Target, a WXG100 family type VII secretion target from Pseudonocardia (possibly a single domain of the protein): MPELQPSTLRVDPDKIRSMISTYENAANRVYSILTDLNRRGRIEVPWAADRVSVEMTSHYNAQVFDGEYSTYAAIKKYESELRAVTRTLRDILAGYERTEAEAEAAVLAAGRPGGGS

Starting minibinder: MKDFLEKHFKYLKRSREKLKNGDSETRSDVIDELSERDSKDMEELIEFLKENIGYIDKYFEKFFLK

In silico complex, binder last:
């Protein structure tokens, strides 16, 4: 009773191309957000010239931006996942296009193309 | 921001694993689901990030940092 499904992709390749574009746009927009966060979210100038203000500024910037557990790192991981989805979709699309090319070649090999140019 | 970001990150990661390792029917189902949801969810996430970019310390410690 259980059967393995055919390996043929049932999805319209133009839908996959549209999704690739959507995910690339999203990744680029997240990248822009990361750039803005890094530029405007840091405290570039301590609020006072004393040692306490300088040290607290440095500590804040390190926790928010400069660690593997920072907020910046978390959003960066999300961007990377969006780009990983895009790469996976491209691999699927390439596999689909290869299967289509093989089917065309088999048809041509089985018969002569009609009409010459 | 942290709950929405974590939910969407986990969803994308799981979806990508299904796309890599799933059979033809599973891949087609995931592609359809992502196609239907992705523009809405992406817009909501991006707008949420833009609005919260300056006020992140309250969400900082629990979502992505230990």
């Amino acid at each position: 009773m259980p059967e393995l499904q055919p390996s043929t992709l049932r999805v319209d390749p133009d839908k996959i191309r549209s999704m690739i574009s959507t995910y690339e746009n999203a990744a680029n927009r997240v990248y822009s957000i990361l750039t803005d966060l890094n530029r405007r979210g840091r405290i570039e100038v301590p609020w006072a010239a004393d040692r306490v203000s300088v040290e607290m500024t440095s500590h804040y910037n390190a926790q928010v931006f400069d660690g593997e557990y920072s907020t910046y790192a978390a959003i960066k991981k999300y961007e990377s996942e969006l780009r990983a989805v895009t790469r996976t979709l491209r691999d699927i699309l390439a596999g689909y296009e290869r299967t289509e090319a093989e089917a065309e070649a088999a048809v041509l090999a089985a018969g002569r193309p009609g009409g010459g140019s | 921001m942290k709950d929405f970001l974590e939910k969407h990150f986990k969803y994308l990661k799981r979806s990508r694993e299904k796309l890599k390792n799933g059979d033809s029917e599973t891949r087609s189902d995931v592609i359809d689901e992502l196609s239907e949801r992705d523009s809405k969810d992406m817009e909501e996430l991006i707008e949420f990030l833009k609005e919260n970019i300056g006020y992140i310390d309250k969400y900082f410690e629990k979502f992505f940092l230990k």

All structures and effects described here were predicted by computation, and none was measured in the lab.

The first mutant combined the binder swaps F60→K and K66→Q and was predicted to bind more tightly. F60, in helix 2, had made no lasting contact, whereas lysine hydrogen-bonded to the backbone of target R40 and lay against target G41 and I43. Position 66, at the tail, stayed clear of the target either way, making K60 the likelier contributor. This mutant became the template.

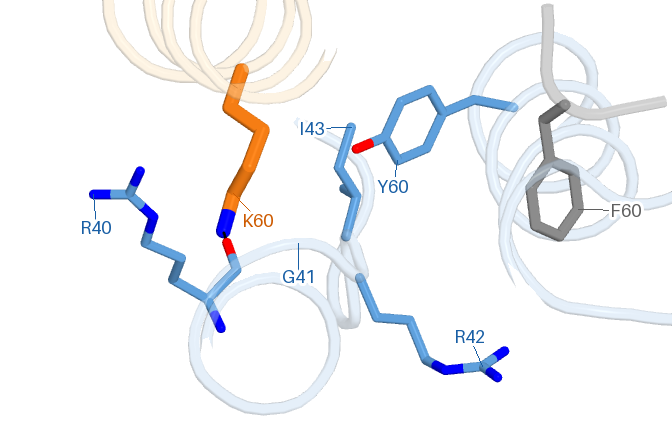
F60→K near target R40, G41 and I43, with the old binder laid onto the new pose (old side chain gray, new one orange, target residues blue). Only one of the repeated predictions is pictured each time, with dashes for its possible hydrogen bonds; a bond that most other predictions lack is treated as absent in the text.

I46→V with L49→I, both in helix 2, was predicted to be harmless. The shorter valine still met target R29 but no longer reached A26, while isoleucine covered target I33 and I75 as leucine had. These modest aliphatic changes seemed to be tolerated, and the template stayed as it was.

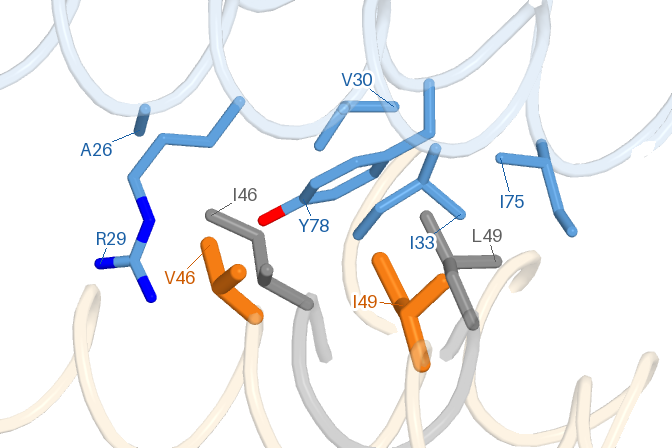
I46→V and L49→I beside target A26, R29, I33 and I75.

With R27→D, I53→V and D57→I, the modelled interaction got stronger. In the loop between the helices, aspartate only grazed target I92, against which arginine had rested. In helix 2, V53 kept its predecessor's contacts with target I33 and L37. Position 57 traded a salt bridge with target R40 for packing against D36 and R40. Removing an acid near target D36 may have helped, although no swap was tested alone. All three were carried forward.

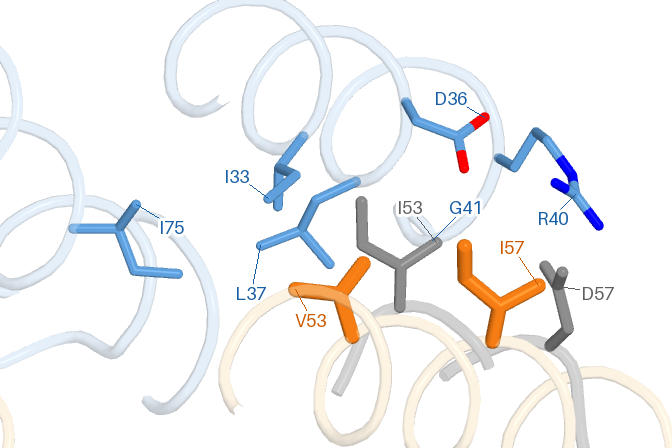
I53→V and D57→I next to target I33, D36, L37 and R40.

E6→Y and K13→Q, in helix 1, left predicted binding about the same. Tyrosine gave up the salt bridge from E6 to target K77 and found no other partner. Glutamine lay against target E81 as lysine had and added a hydrogen bond involving the backbone. Either the salt bridge mattered little or its loss was offset. Neither swap was kept.

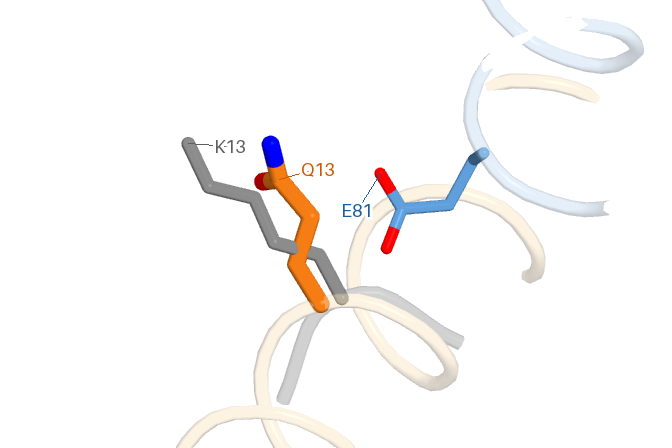
K13→Q beside target E81.

The helix 2 mutant I31→L, M42→N, L45→F came out behind in the prediction. Leucine retained target V11, I16 and M19 but lost L89. M42 had lain on a largely hydrophobic patch of target Y23, A26 and L82, which the short, polar asparagine left for a hydrogen bond to target Y78. F45 touched that same tyrosine, as L45 had. Reduced nonpolar packing was a possible cause, but it could not be pinned on one swap. The template was retained.

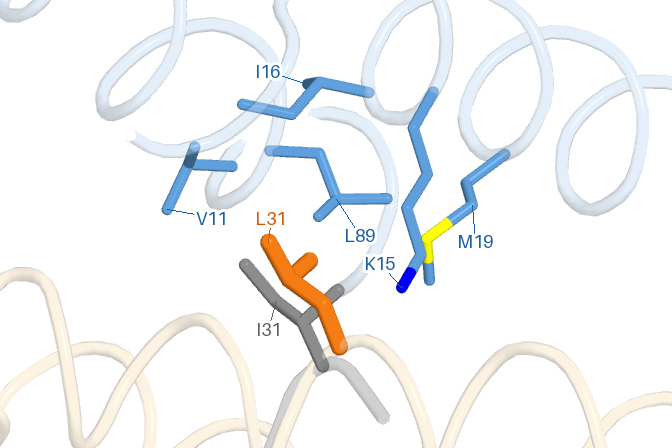
I31→L among target V11, I16, M19 and L89.

L5→V, F9→Y and S35→Q were together computed to be neutral and were not adopted. In helix 1, valine held on to target Y78 but fell short of A74 and I75, and Y9 sat against target K77 and E81 just as phenylalanine had. In helix 2, glutamine preserved the serine's hydrogen bond to target K15 and its contact with M19. Most of the existing interactions had thus survived.

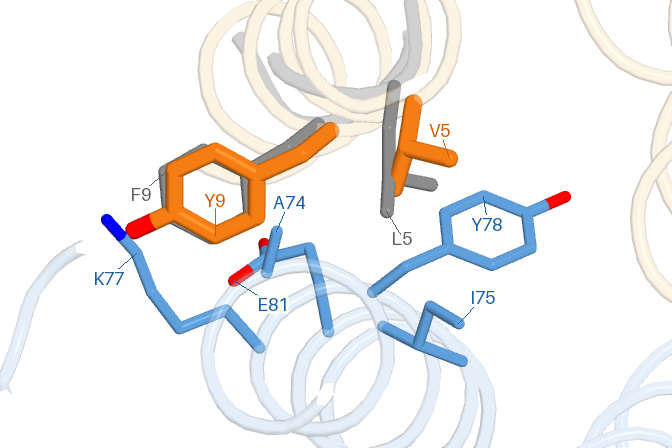
L5→V and F9→Y facing target A74, I75, K77, Y78 and E81.

Combining L5→I, S24→I and M42→N made no appreciable difference to the modelled interaction. I5 kept target A74 and I75 but not Y78. In the loop, S24 had only brushed target T8, whereas isoleucine settled against target L9. N42 again exchanged its hydrophobic patch for the hydrogen bond to target Y78, so losing the methionine was not always costly, though the new loop contact may have compensated. The template was unchanged.

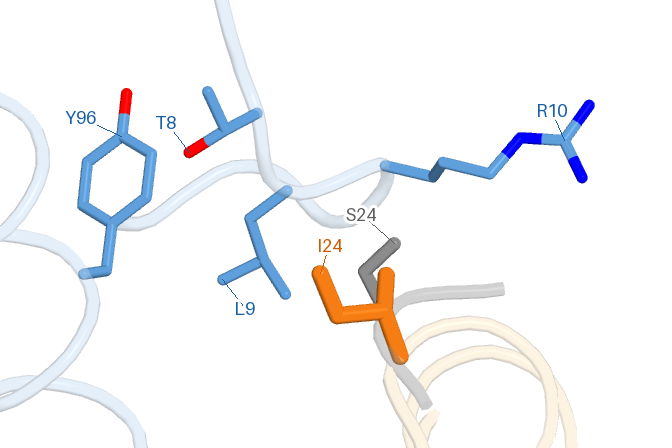
S24→I near target T8 and L9.

The set L5→F, S15→A and S24→Q was predicted to be harmful and was dropped. F5 touched target A74 and I75 but lost Y78, and position 15 in helix 1 had no lasting contact before or after. Q24 gained target L9 and Y96 and a hydrogen bond to the backbone of R10. Elsewhere, binder K2 slipped off target T71. The ring at position 5 may have been too bulky, but the contacts gave no clear explanation.

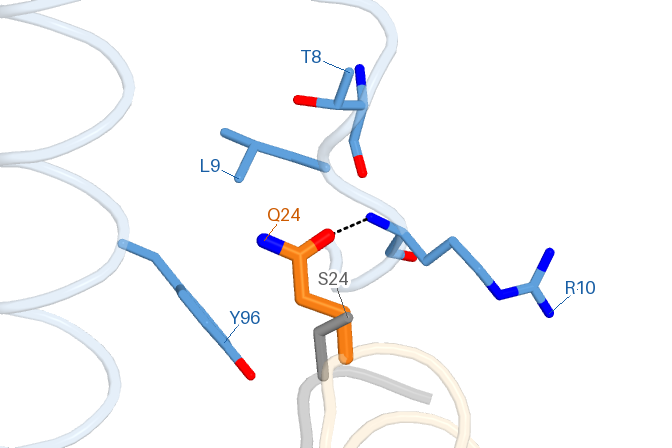
S24→Q with target L9, R10 and Y96.

A mutant carrying K13→W, R16→A and E43→D was predicted to bind more weakly. R16, in helix 1, had formed a salt bridge with target E81 and stretched across A84, V85 and T88, while alanine merely skimmed target T88 and I92. W13 kept target E81 and took over A84 and V85, and D43 in helix 2 preserved the salt bridge to target R29. Losing arginine's charge and reach seemed the likeliest cause, and the swaps were discarded.

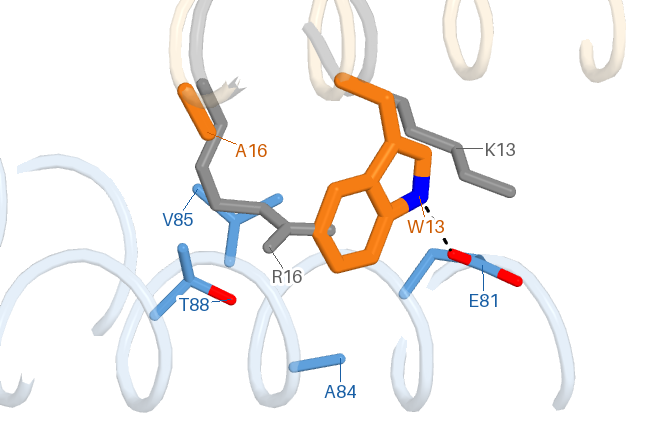
R16→A and K13→W by target E81, A84, V85 and T88, with the old binder laid onto the new pose.

L5→M with E6→D was computed to be unfavorable. Methionine contacted target A74 and I75 without Y78, the shorter acid no longer paired with target K77, and binder K2 lost target T71. Neutral mutants had also lacked the Y78 contact or the salt bridge, so neither loss alone accounted for the result. The template stood.

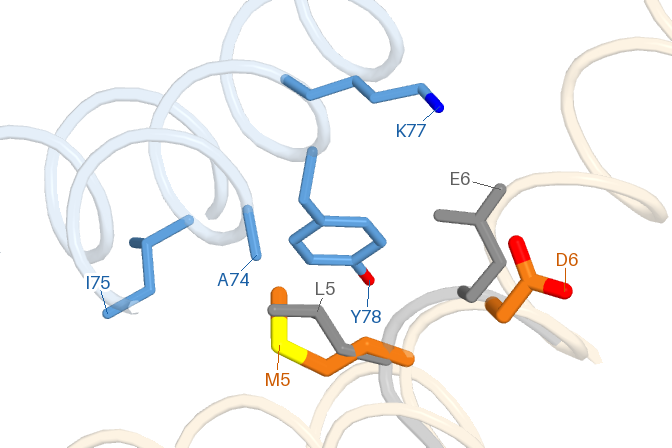
L5→M and E6→D opposite target A74, I75, K77 and Y78.

The modelled interaction got weaker with K2→S, L19→S and K20→Y, which lay at the two ends of helix 1. K2 had hydrogen-bonded to the backbone of target Y69 and touched T71, and serine did neither. S19 scarcely reached target T88 and I92, which leucine had covered, and Y20 lost the lysine's faint contact with target T88. The small serines probably left the helix less well anchored. None of these swaps was kept.

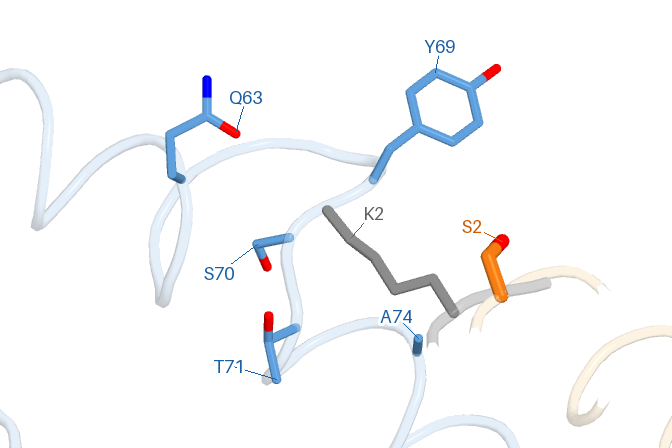
K2→S near target Y69 and T71.

The single swap T26→Y was predicted to be helpful. Threonine in this loop position had no stable partner, but tyrosine reached target V11 and I92, and its large ring plausibly suited these two aliphatic side chains. Other contacts shifted too: binder L19 moved from target T88 to L89, and binder K20 came to rest on T88. This mutant became the new template.

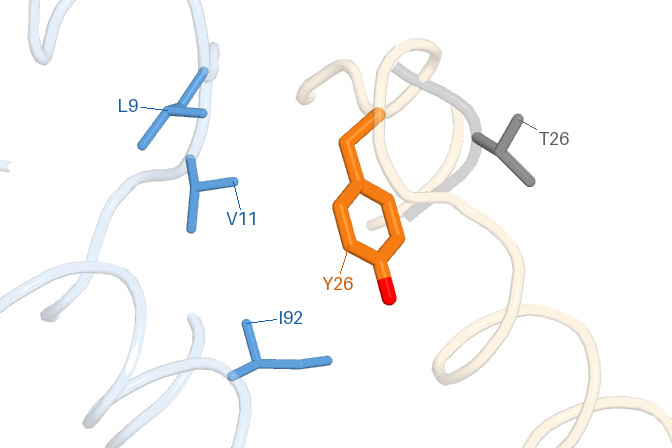
T26→Y with target L9, V11 and I92.

S28→G together with I57→S came out far behind in the prediction. Position 28, at the start of helix 2, only grazed target R10 in either form. Serine at 57 kept target R40 but lost D36, and binder Y26 came away from target I92. Besides the reduced packing, glycine's flexibility may have loosened the helix and the adjoining loop. The template was left in place.

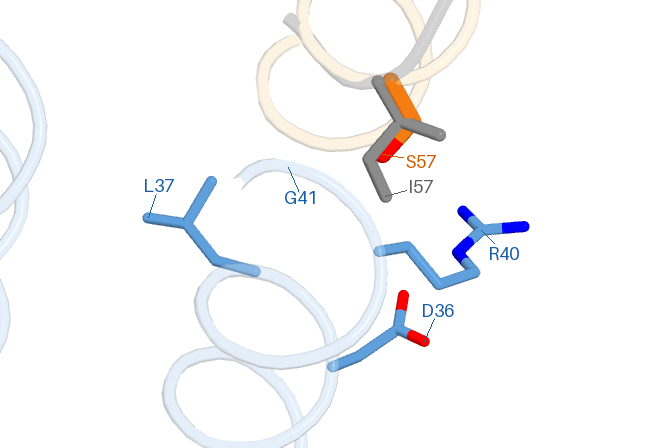
I57→S beside target D36 and R40.

F9→Y, S28→G and M42→N were predicted to bind much more weakly as a set and were rejected. Y9 kept target K77 and E81 but lost Y78, and G28 had only glancing contact with target R10 and V11. N42 once more gave up target Y23, A26 and L82 for the bond to Y78. Both F9→Y and M42→N had appeared in neutral mutants, whereas S28→G had now accompanied two large drops. That cast suspicion on the glycine, although it was never tested alone.

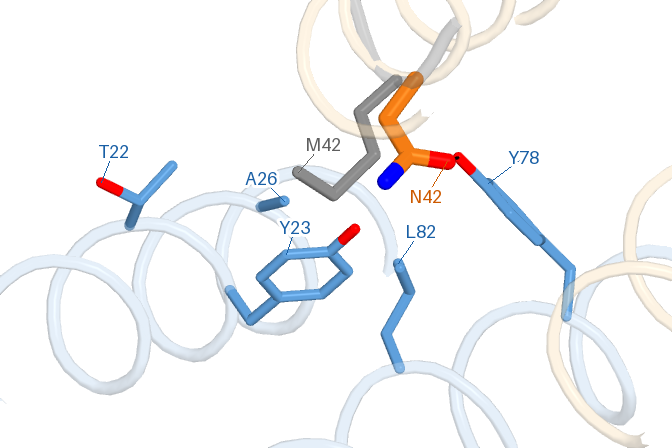
M42→N among target Y23, A26, Y78 and L82.

On its own, K20→E was computed to be unfavorable. Glutamate kept the lysine's contact with target T88 and even added a hydrogen bond to it. However, binder L19 shifted from target L89 back to T88, and binder D38 and L49 lost target Y23 and I33, respectively. The charge reversal may have disturbed how the helices sat, though the local contacts did not explain the result. Lysine was retained.

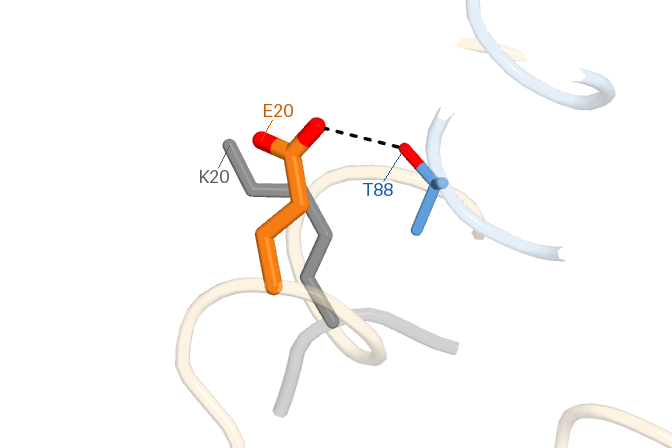
K20→E next to target T88.

With K2→H, K13→N and K50→M, the modelled interaction became far weaker. Histidine touched target Y69 but lacked the lysine's hydrogen bond to that backbone and its contacts with target S70 and T71. The short N13 hardly reached target E81. In helix 2, M50 still lay on target I33 and removed a positive charge close to target R29, which should in principle have been welcome. The helix 1 losses were therefore the more plausible cause, and the mutant was set aside.

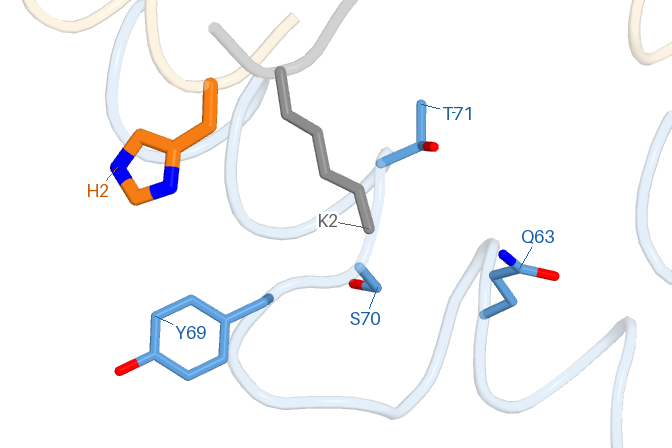
K2→H near target Y69, S70 and T71.

The best design overall carried T26→Y, R27→D, I53→V, D57→I, F60→K and K66→Q. It came out far ahead of the starting binder in the prediction, and its interface was modelled with confidence.

Final sequence: MKDFLEKHFKYLKRSREKLKNGDSEYDSDVIDELSERDSKDMEELIEFLKENVGYIIKYKEKFFLQ

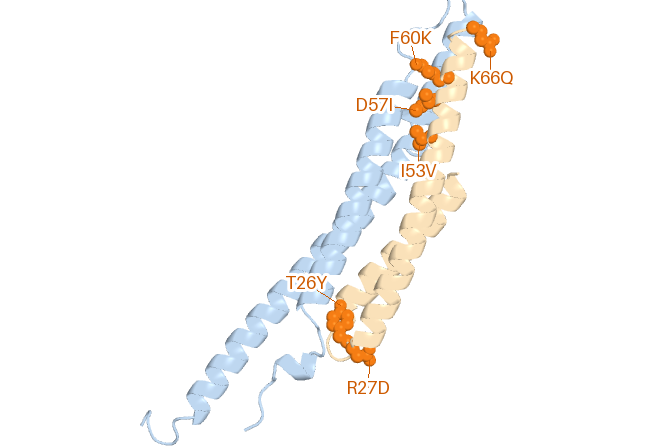
The whole final complex, with the target pale blue, the binder pale orange and the side chains that differ from the start shown as orange spheres.

Overall, the predictions favored a broad nonpolar face across both binder helices. In helix 1, L5, F9, L12 and L19 followed the target from A74 to I92. In helix 2, I31 met target M19, M42 lay on target Y23, A26 and L82, and aliphatic residues at 46, 49 and 53 covered the stretch around target I33. Conservative aliphatic swaps were tolerated at 5, 46 and 49. The clearest single gain was an aromatic ring at loop position 26, against target V11 and I92. Near target R40, the favored designs had isoleucine at 57 and a lysine at 60 that could reach the target backbone.

Around that face, the predictions favored long polar side chains: binder K2 at the backbone of target Y69, R16 paired with target E81, lysine or glutamine at 13, and acids at 32 and 43 opposite target K15 and R29. They argued against glutamate at 20 and, on the less certain evidence of combined swaps, against glycine at 28, phenylalanine or methionine at 5, and shorter side chains at 2, 16, 19 and 57. An added hydrogen bond was not in itself enough to improve predicted binding.